# Mutations at the interface of a minibinder with ribosomal protein uL10

The starting design was a 65-residue minibinder that laid two helices against a largely helical, hydrophobic surface of large ribosomal subunit protein uL10 from the Terrabacteria group.

Target sequence: MPITRARKAELIESYKEMIETSQAVVLARYTGISVQEMESLRRSLREAGARIVVAKKTLMKRALQETNRPIPEDAFDGPIGFVFLGEDIGAGAKALKDFVKEIGKERFALTGGILGDTILDEAGATALADLPTKDVMRAMLISAITAPMTSILGLISAPHRDLVGVLQARIDKEGGEGEAQAA

Starting design: HGLSPEEIRERLIEIIDAELERQVRRMYARKMRAVGDDDEETRRKLRTAERIAIIVLKMMNRSLL

The two are predicted to dock like this:
Amino acid sequence: MPITRARKAELIESYKEMIETSQAVVLARYTGISVQEMESLRRSLREAGARIVVAKKTLMKRALQETNRPIPEDAFDGPIGFVFLGEDIGAGAKALKDFVKEIGKERFALTGGILGDTILDEAGATALADLPTKDVMRAMLISAITAPMTSILGLISAPHRDLVGVLQARIDKEGGEGEAQAA
Amino acid sequence: HGLSPEEIRERLIEIIDAELERQVRRMYARKMRAVGDDDEETRRKLRTAERIAIIVLKMMNRSLL
Repeated sequence: MPITRARKAELIESYKEMIETSQAVVLARYTGISVQEMESLRRSLREAGARIVVAKKTLMKRALQETNRPIPEDAFDGPIGFVFLGEDIGAGAKALKDFVKEIGKERFALTGGILGDTILDEAGATALADLPTKDVMRAMLISAITAPMTSILGLISAPHRDLVGVLQARIDKEGGEGEAQAA
Repeated sequence: HGLSPEEIRERLIEIIDAELERQVRRMYARKMRAVGDDDEETRRKLRTAERIAIIVLKMMNRSLL
């Protein structure tokens, strides 16, 4: 029932790692969710590279403070689950949106979120589901690097070798890590 | 020489950020055209999603440099 001081410290460190390895955190209020419904949600989130954690609010707030993240105080009302979204933020958010639609907003509702240093309200957290997929976002980034090459070349006053090396390394890094198409 | 390496990096981030914003706005403009004029809730949600997508892509851009 009561958790020890040592166990609290273990949980806080675990939550800090989850915060630091996630791209976003979504907060959801839940009421009367069955074991089967929760397992279905966990499965959908896992497929999207996300996970849901039911944690004591004070421990999660401590972990957020210790990782220098903002705390969306308005979103902490009631029984709250914390959803950690991976690299494909949109896929995880879509899984949550689909679950809300199936279960009903009365029983499972997004209350807010954290995106980097930005606090999201309910509308912002819901809007994450409309983000492009990870692959599309990576493709957009690569395209945005290559598209303004004339502007970039006009900017150059540094040695030709240094600038070309920086741009090439960036293109190689993006293309190699998530290879789906040429850059 | 005109610019320091740090100044070049910031100028590159700015140029890429502008292109990312342009591409995102184009993508969401296409999505907006598929939504009826009378569906204000969906249109509002898409405008919010557009802003958030720009934030995420700019975060990705900055982390690469």

The binder's first helix ran along the target from M140 to L155, presenting side chains such as L12, I15, I16 and L20. Its second helix reached from target L115 and A123–L128 across to M137–L141. All structures were computed, and every effect reported here reflects a model's assessment of the interface rather than a measurement. Each mutant was built on, and compared with, the best design so far, called the incumbent.

## 1. G2D+I16L+L20M

Binder G2, in a loop, had no steady target contact. In the first helix, I16 lay against target A144 and I145, and L20 against L141 and A144. Predicted affinity decreased sharply, and the mutations were discarded. D2 stayed free, L16 kept the same partners and M20 added target M140, but binder L57 lost M140 and N61 lost L141. Methionine may have crowded the second helix, though no single mutation can be blamed.

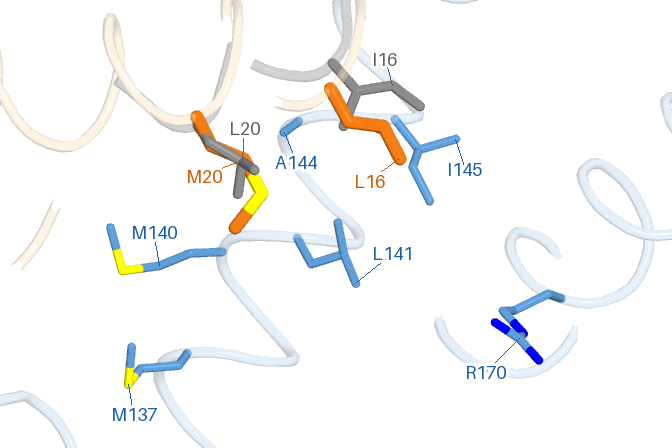
L20M and I16L near target M140, L141, A144 and I145, with old side chains gray, new ones orange and target residues blue. Here and below, any dashes link polar atoms that lie close in one sampled model; only those that persist from model to model count as bonds in the text.

## 2. Q23R

Binder Q23, in the first helix, formed a hydrogen bond with target S143. Arginine left predicted affinity about the same and was not kept. It rested against S143 and A144 without that bond, so added packing may have offset the loss.

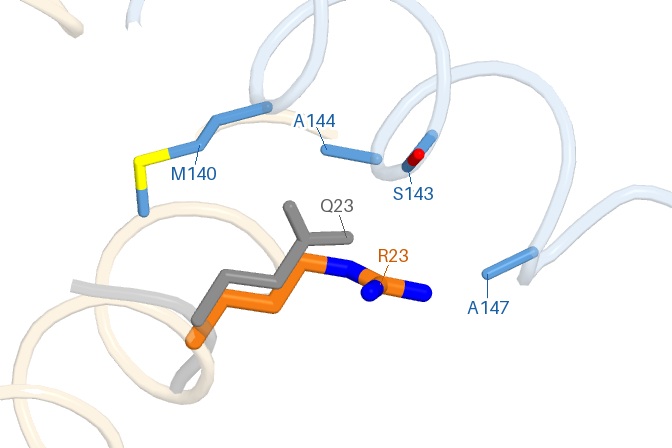
Q23R beside target S143 and A144.

## 3. L57W

Binder L57, in the second helix, sat against target M137 and M140. Tryptophan was predicted to destabilize the complex, so leucine stayed. W57 kept both methionines, reached target P132 and hydrogen-bonded to the M137 backbone, while binder I8 gained target L163. These gains do not explain the result, although the rigid ring may have been awkward to accommodate.

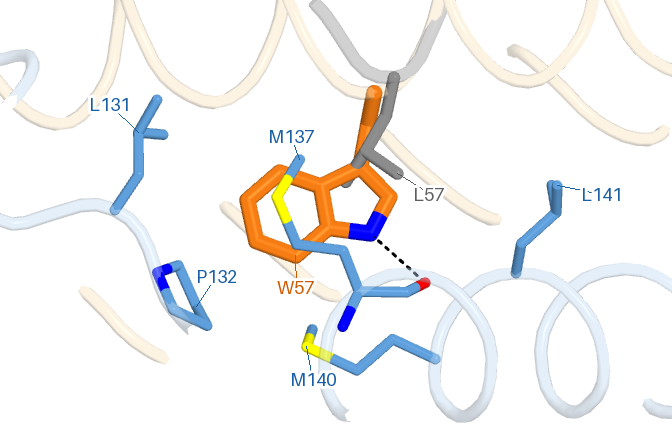
L57W among target P132, M137 and M140.

## 4. V56A

Binder V56, in the second helix, contacted target I89, L115, L131 and M137. The mutant came out ahead in the prediction and became the incumbent. Alanine remained packed only against L131, while binder Q23 gained target A144 and binder I52 gained L131. In this background, a smaller side chain may have let the helices settle differently.

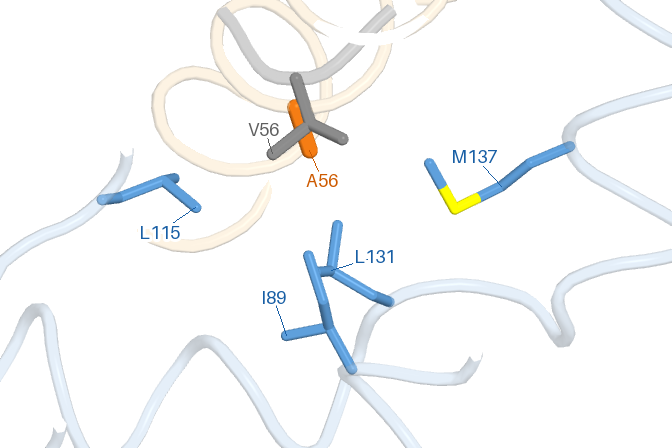
V56A facing target I89, L115, L131 and M137.

## 5. G2H

Binder G2 had no regular partner on the target. Histidine made no appreciable difference to predicted affinity, and the incumbent stood. It only grazed target P159, probably too lightly to matter.

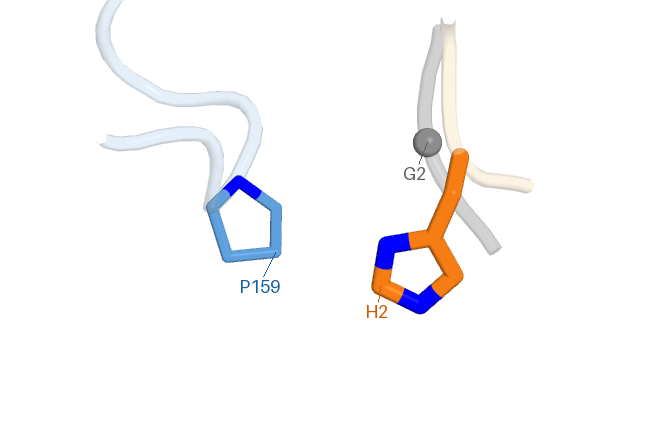
G2H near target P159, with the old binder superimposed on the new pose.

## 6. G2H+A49V+I52L

The same loop mutation was joined by two in the second helix, where binder A49 touched target D130 and I52 touched G124, A127, L128 and L131. Predicted affinity increased, and all three were carried forward. V49 added target A127 and L131, L52 exchanged L131 for L115, and H2 brushed H160. Binder A56 loosened from L131. Since G2H alone had done little, hydrophobic repacking by the helix pair was the likelier cause, but their effects were not separated.

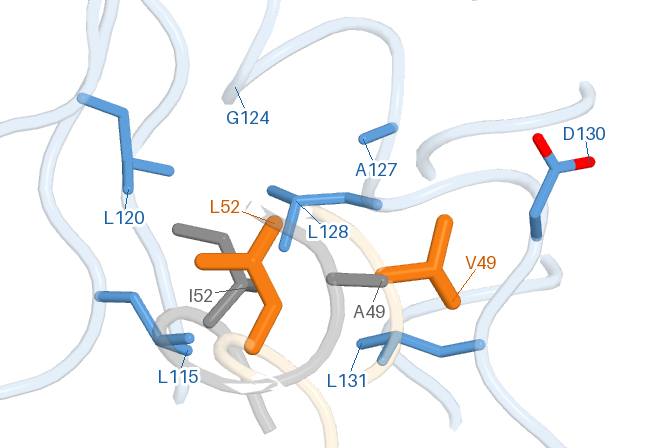
I52L and A49V against target L115, A127, L128, D130 and L131.

## 7. A53L

Binder A53, in the second helix, only just reached target L131, P132 and M137. Leucine was predicted to stabilize the complex and entered the incumbent. It packed against all of these and M140, although binder M27 lost M140 and V49 lost L131. The longer aliphatic side chain probably filled a hydrophobic hollow that alanine had left open.

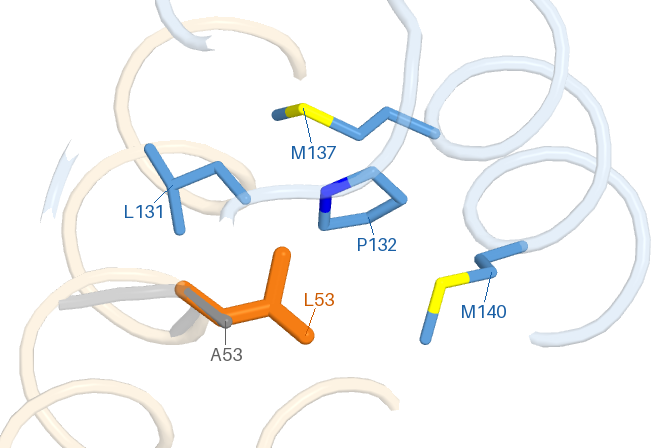
A53L among target L131, P132, M137 and M140.

## 8. M60H

Binder M60, late in the second helix, lay along target M137, R138 and L141. The mutant came out behind in the prediction and was dropped. Histidine made only glancing contact with target Q23, E87, M137 and L141. Its polar ring apparently could not follow this surface as the flexible methionine had.

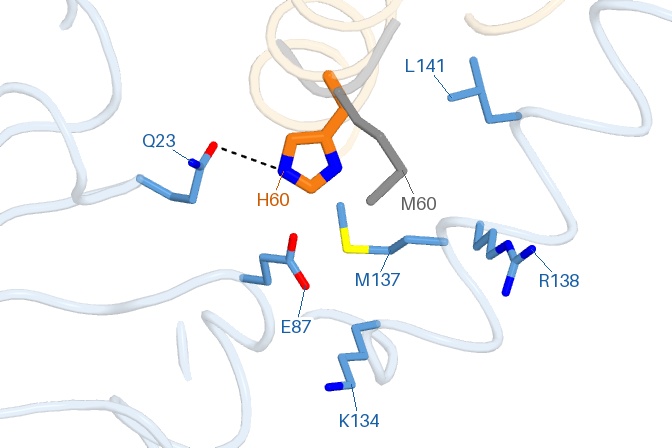
M60H near target Q23, E87, M137, R138 and L141.

## 9. I16V

Binder I16 rested on target A144 and I145. The prediction placed valine level with the incumbent, which was retained. Both contacts persisted, suggesting that isoleucine's extra carbon contributed little.

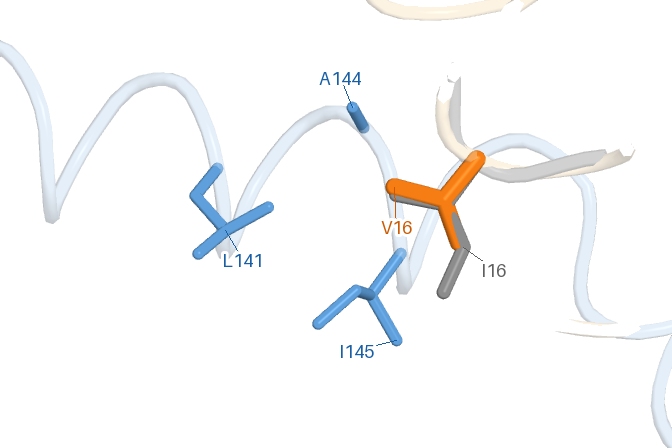
I16V beside target A144 and I145.

## 10. I16V+D38G+S63K

Binder I16 again started against target A144 and I145, whereas D38 in a loop and S63 in the second helix lacked steady partners. Predicted affinity was essentially unchanged, and nothing was adopted. V16 kept its contacts, G38 remained free and K63 formed a salt bridge with target E87. Water competes for exposed charges, which may explain why the bridge brought no evident gain.

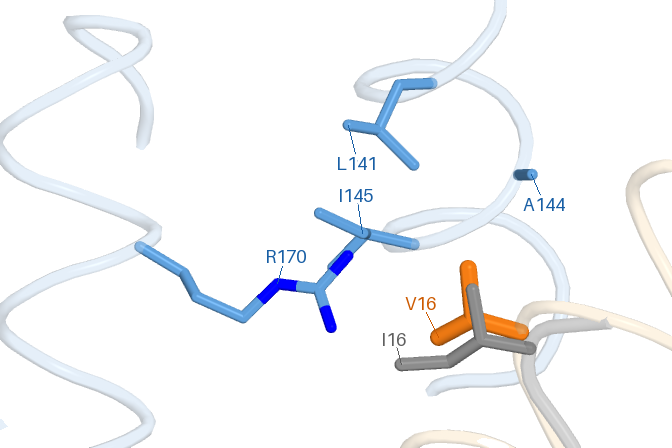
I16V with target L141, A144, I145 and R170.

## 11. A56V

This mutation restored the original valine at binder position 56, where alanine now only skimmed target I89, L115, L131 and M137. The reversal was neutral in the prediction, and alanine stayed. Valine packed against I89, L115 and M137, while binder M60 lost target L141. Alanine's earlier advantage thus seemed to depend on its neighbors, of which positions 49, 52 and 53 had since changed.

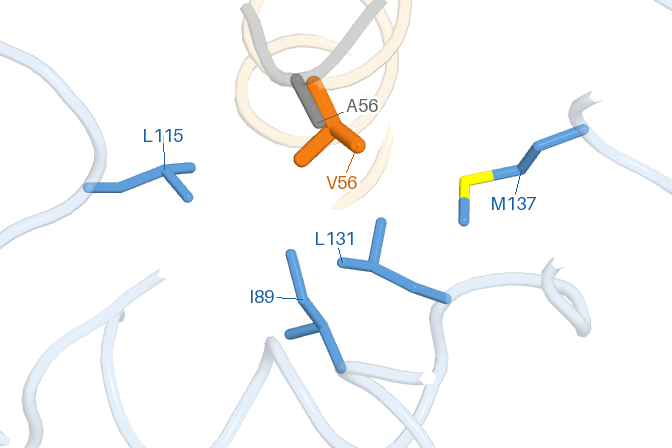
A56V facing target I89, L115, L131 and M137.

## 12. V49L+L57S+N61Q

Along the binder's second helix, V49 touched target D130, L57 touched M137 and M140, and N61 touched L141. The combination was predicted to destabilize the complex greatly and was rejected. L49 added target A127 and Q61 kept L141, but S57 scarcely reached the methionines. Binder L52 lost target L128, and M60 traded L141 for K134. A small polar serine on a hydrophobic patch was the most plausible cause, though it was not tested alone.

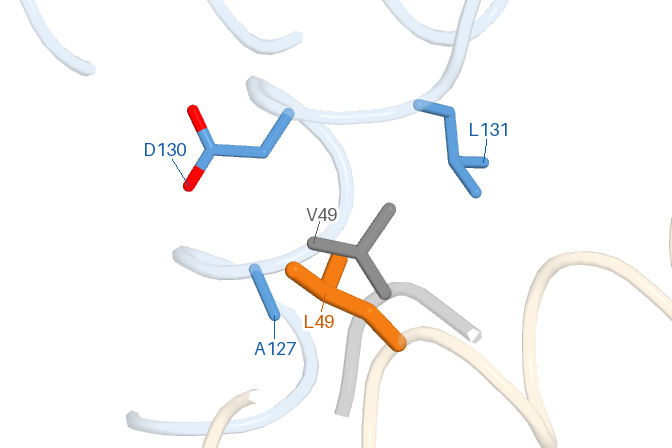
V49L beside target A127, D130 and L131.

## 13. N61L

Binder N61 leaned on target L141. With leucine, predicted affinity hardly moved, so asparagine remained. L61 kept that contact, while binder H2 and M27 gained packing against target H160 and M140, respectively. Greater hydrophobicity at this position apparently offered little.

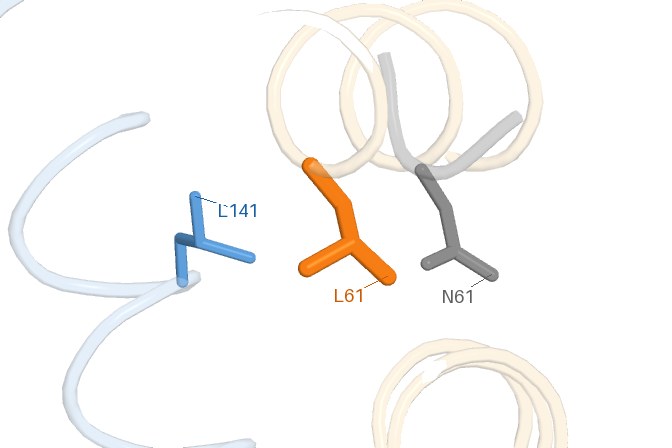
N61L next to target L141.

## 14. R11A

Binder R11, early in the first helix, lay against target L155. The mutant finished about even in the prediction and was not retained. Alanine still reached L155, suggesting that neither arginine's length nor its charge was needed.

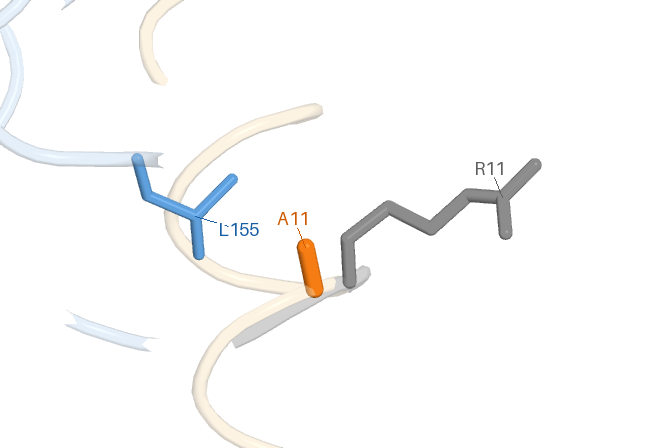
R11A next to target L155.

## 15. T48R

Binder T48, in the second helix, contacted target A127. Arginine was predicted neither to stabilize nor to destabilize the complex appreciably, leaving the incumbent in place. It spread over target A123, G124 and A127, but the cost of ordering a long side chain may have canceled that gain.

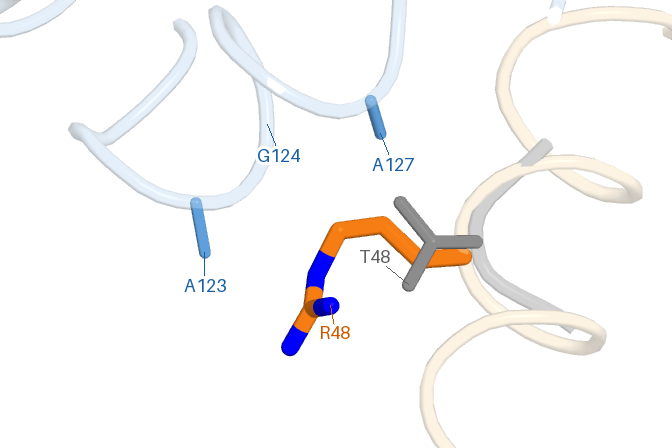
T48R along target A123, G124 and A127.

## The final design and the target's preferences

The best design was mutant 7, carrying G2H+A49V+I52L+A53L+V56A. It came out far ahead of the starting design in the prediction, with a confidently modeled interface.

Final design: HHLSPEEIRERLIEIIDAELERQVRRMYARKMRAVGDDDEETRRKLRTVERLLIIALKMMNRSLL

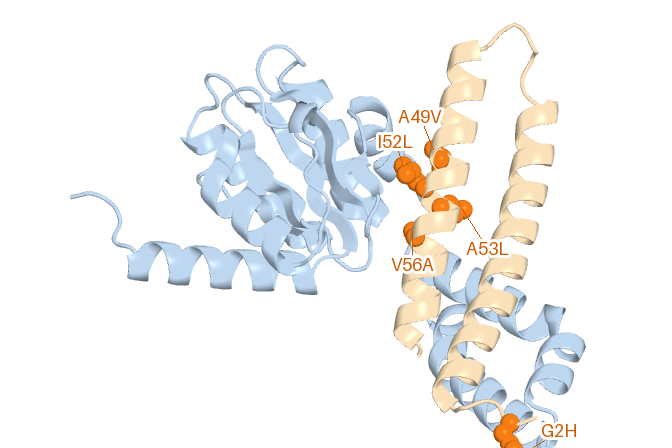
The final complex, with the target pale blue, the binder pale orange and side chains that differ from the start as orange spheres.

The predictions favored aliphatic side chains over the target's hydrophobic patch of L131, P132, M137, M140 and L141. The clearest preferences on the binder were leucine over alanine at 53, leucine over tryptophan at 57 and methionine over histidine at 60. Binder V49 and L52, facing target L115 and G124–D130, were favored as part of a combination, and in the final background position 56 accepted alanine or valine.

On the first helix, binder L20 and either isoleucine or valine at 16 covered target L141, A144 and I145. Binder L12, I15 and E19 extended the interface but were never varied. Positions 11, 23, 48 and 61 tolerated the single mutations tried without benefiting.

Besides rings at 57 and 60, the predictions argued against G2D+I16L+L20M and V49L+L57S+N61Q, both of which loosened position 57 from target M140. Overall, they favored a close hydrophobic fit at the center over extra contacts or charges at the edges.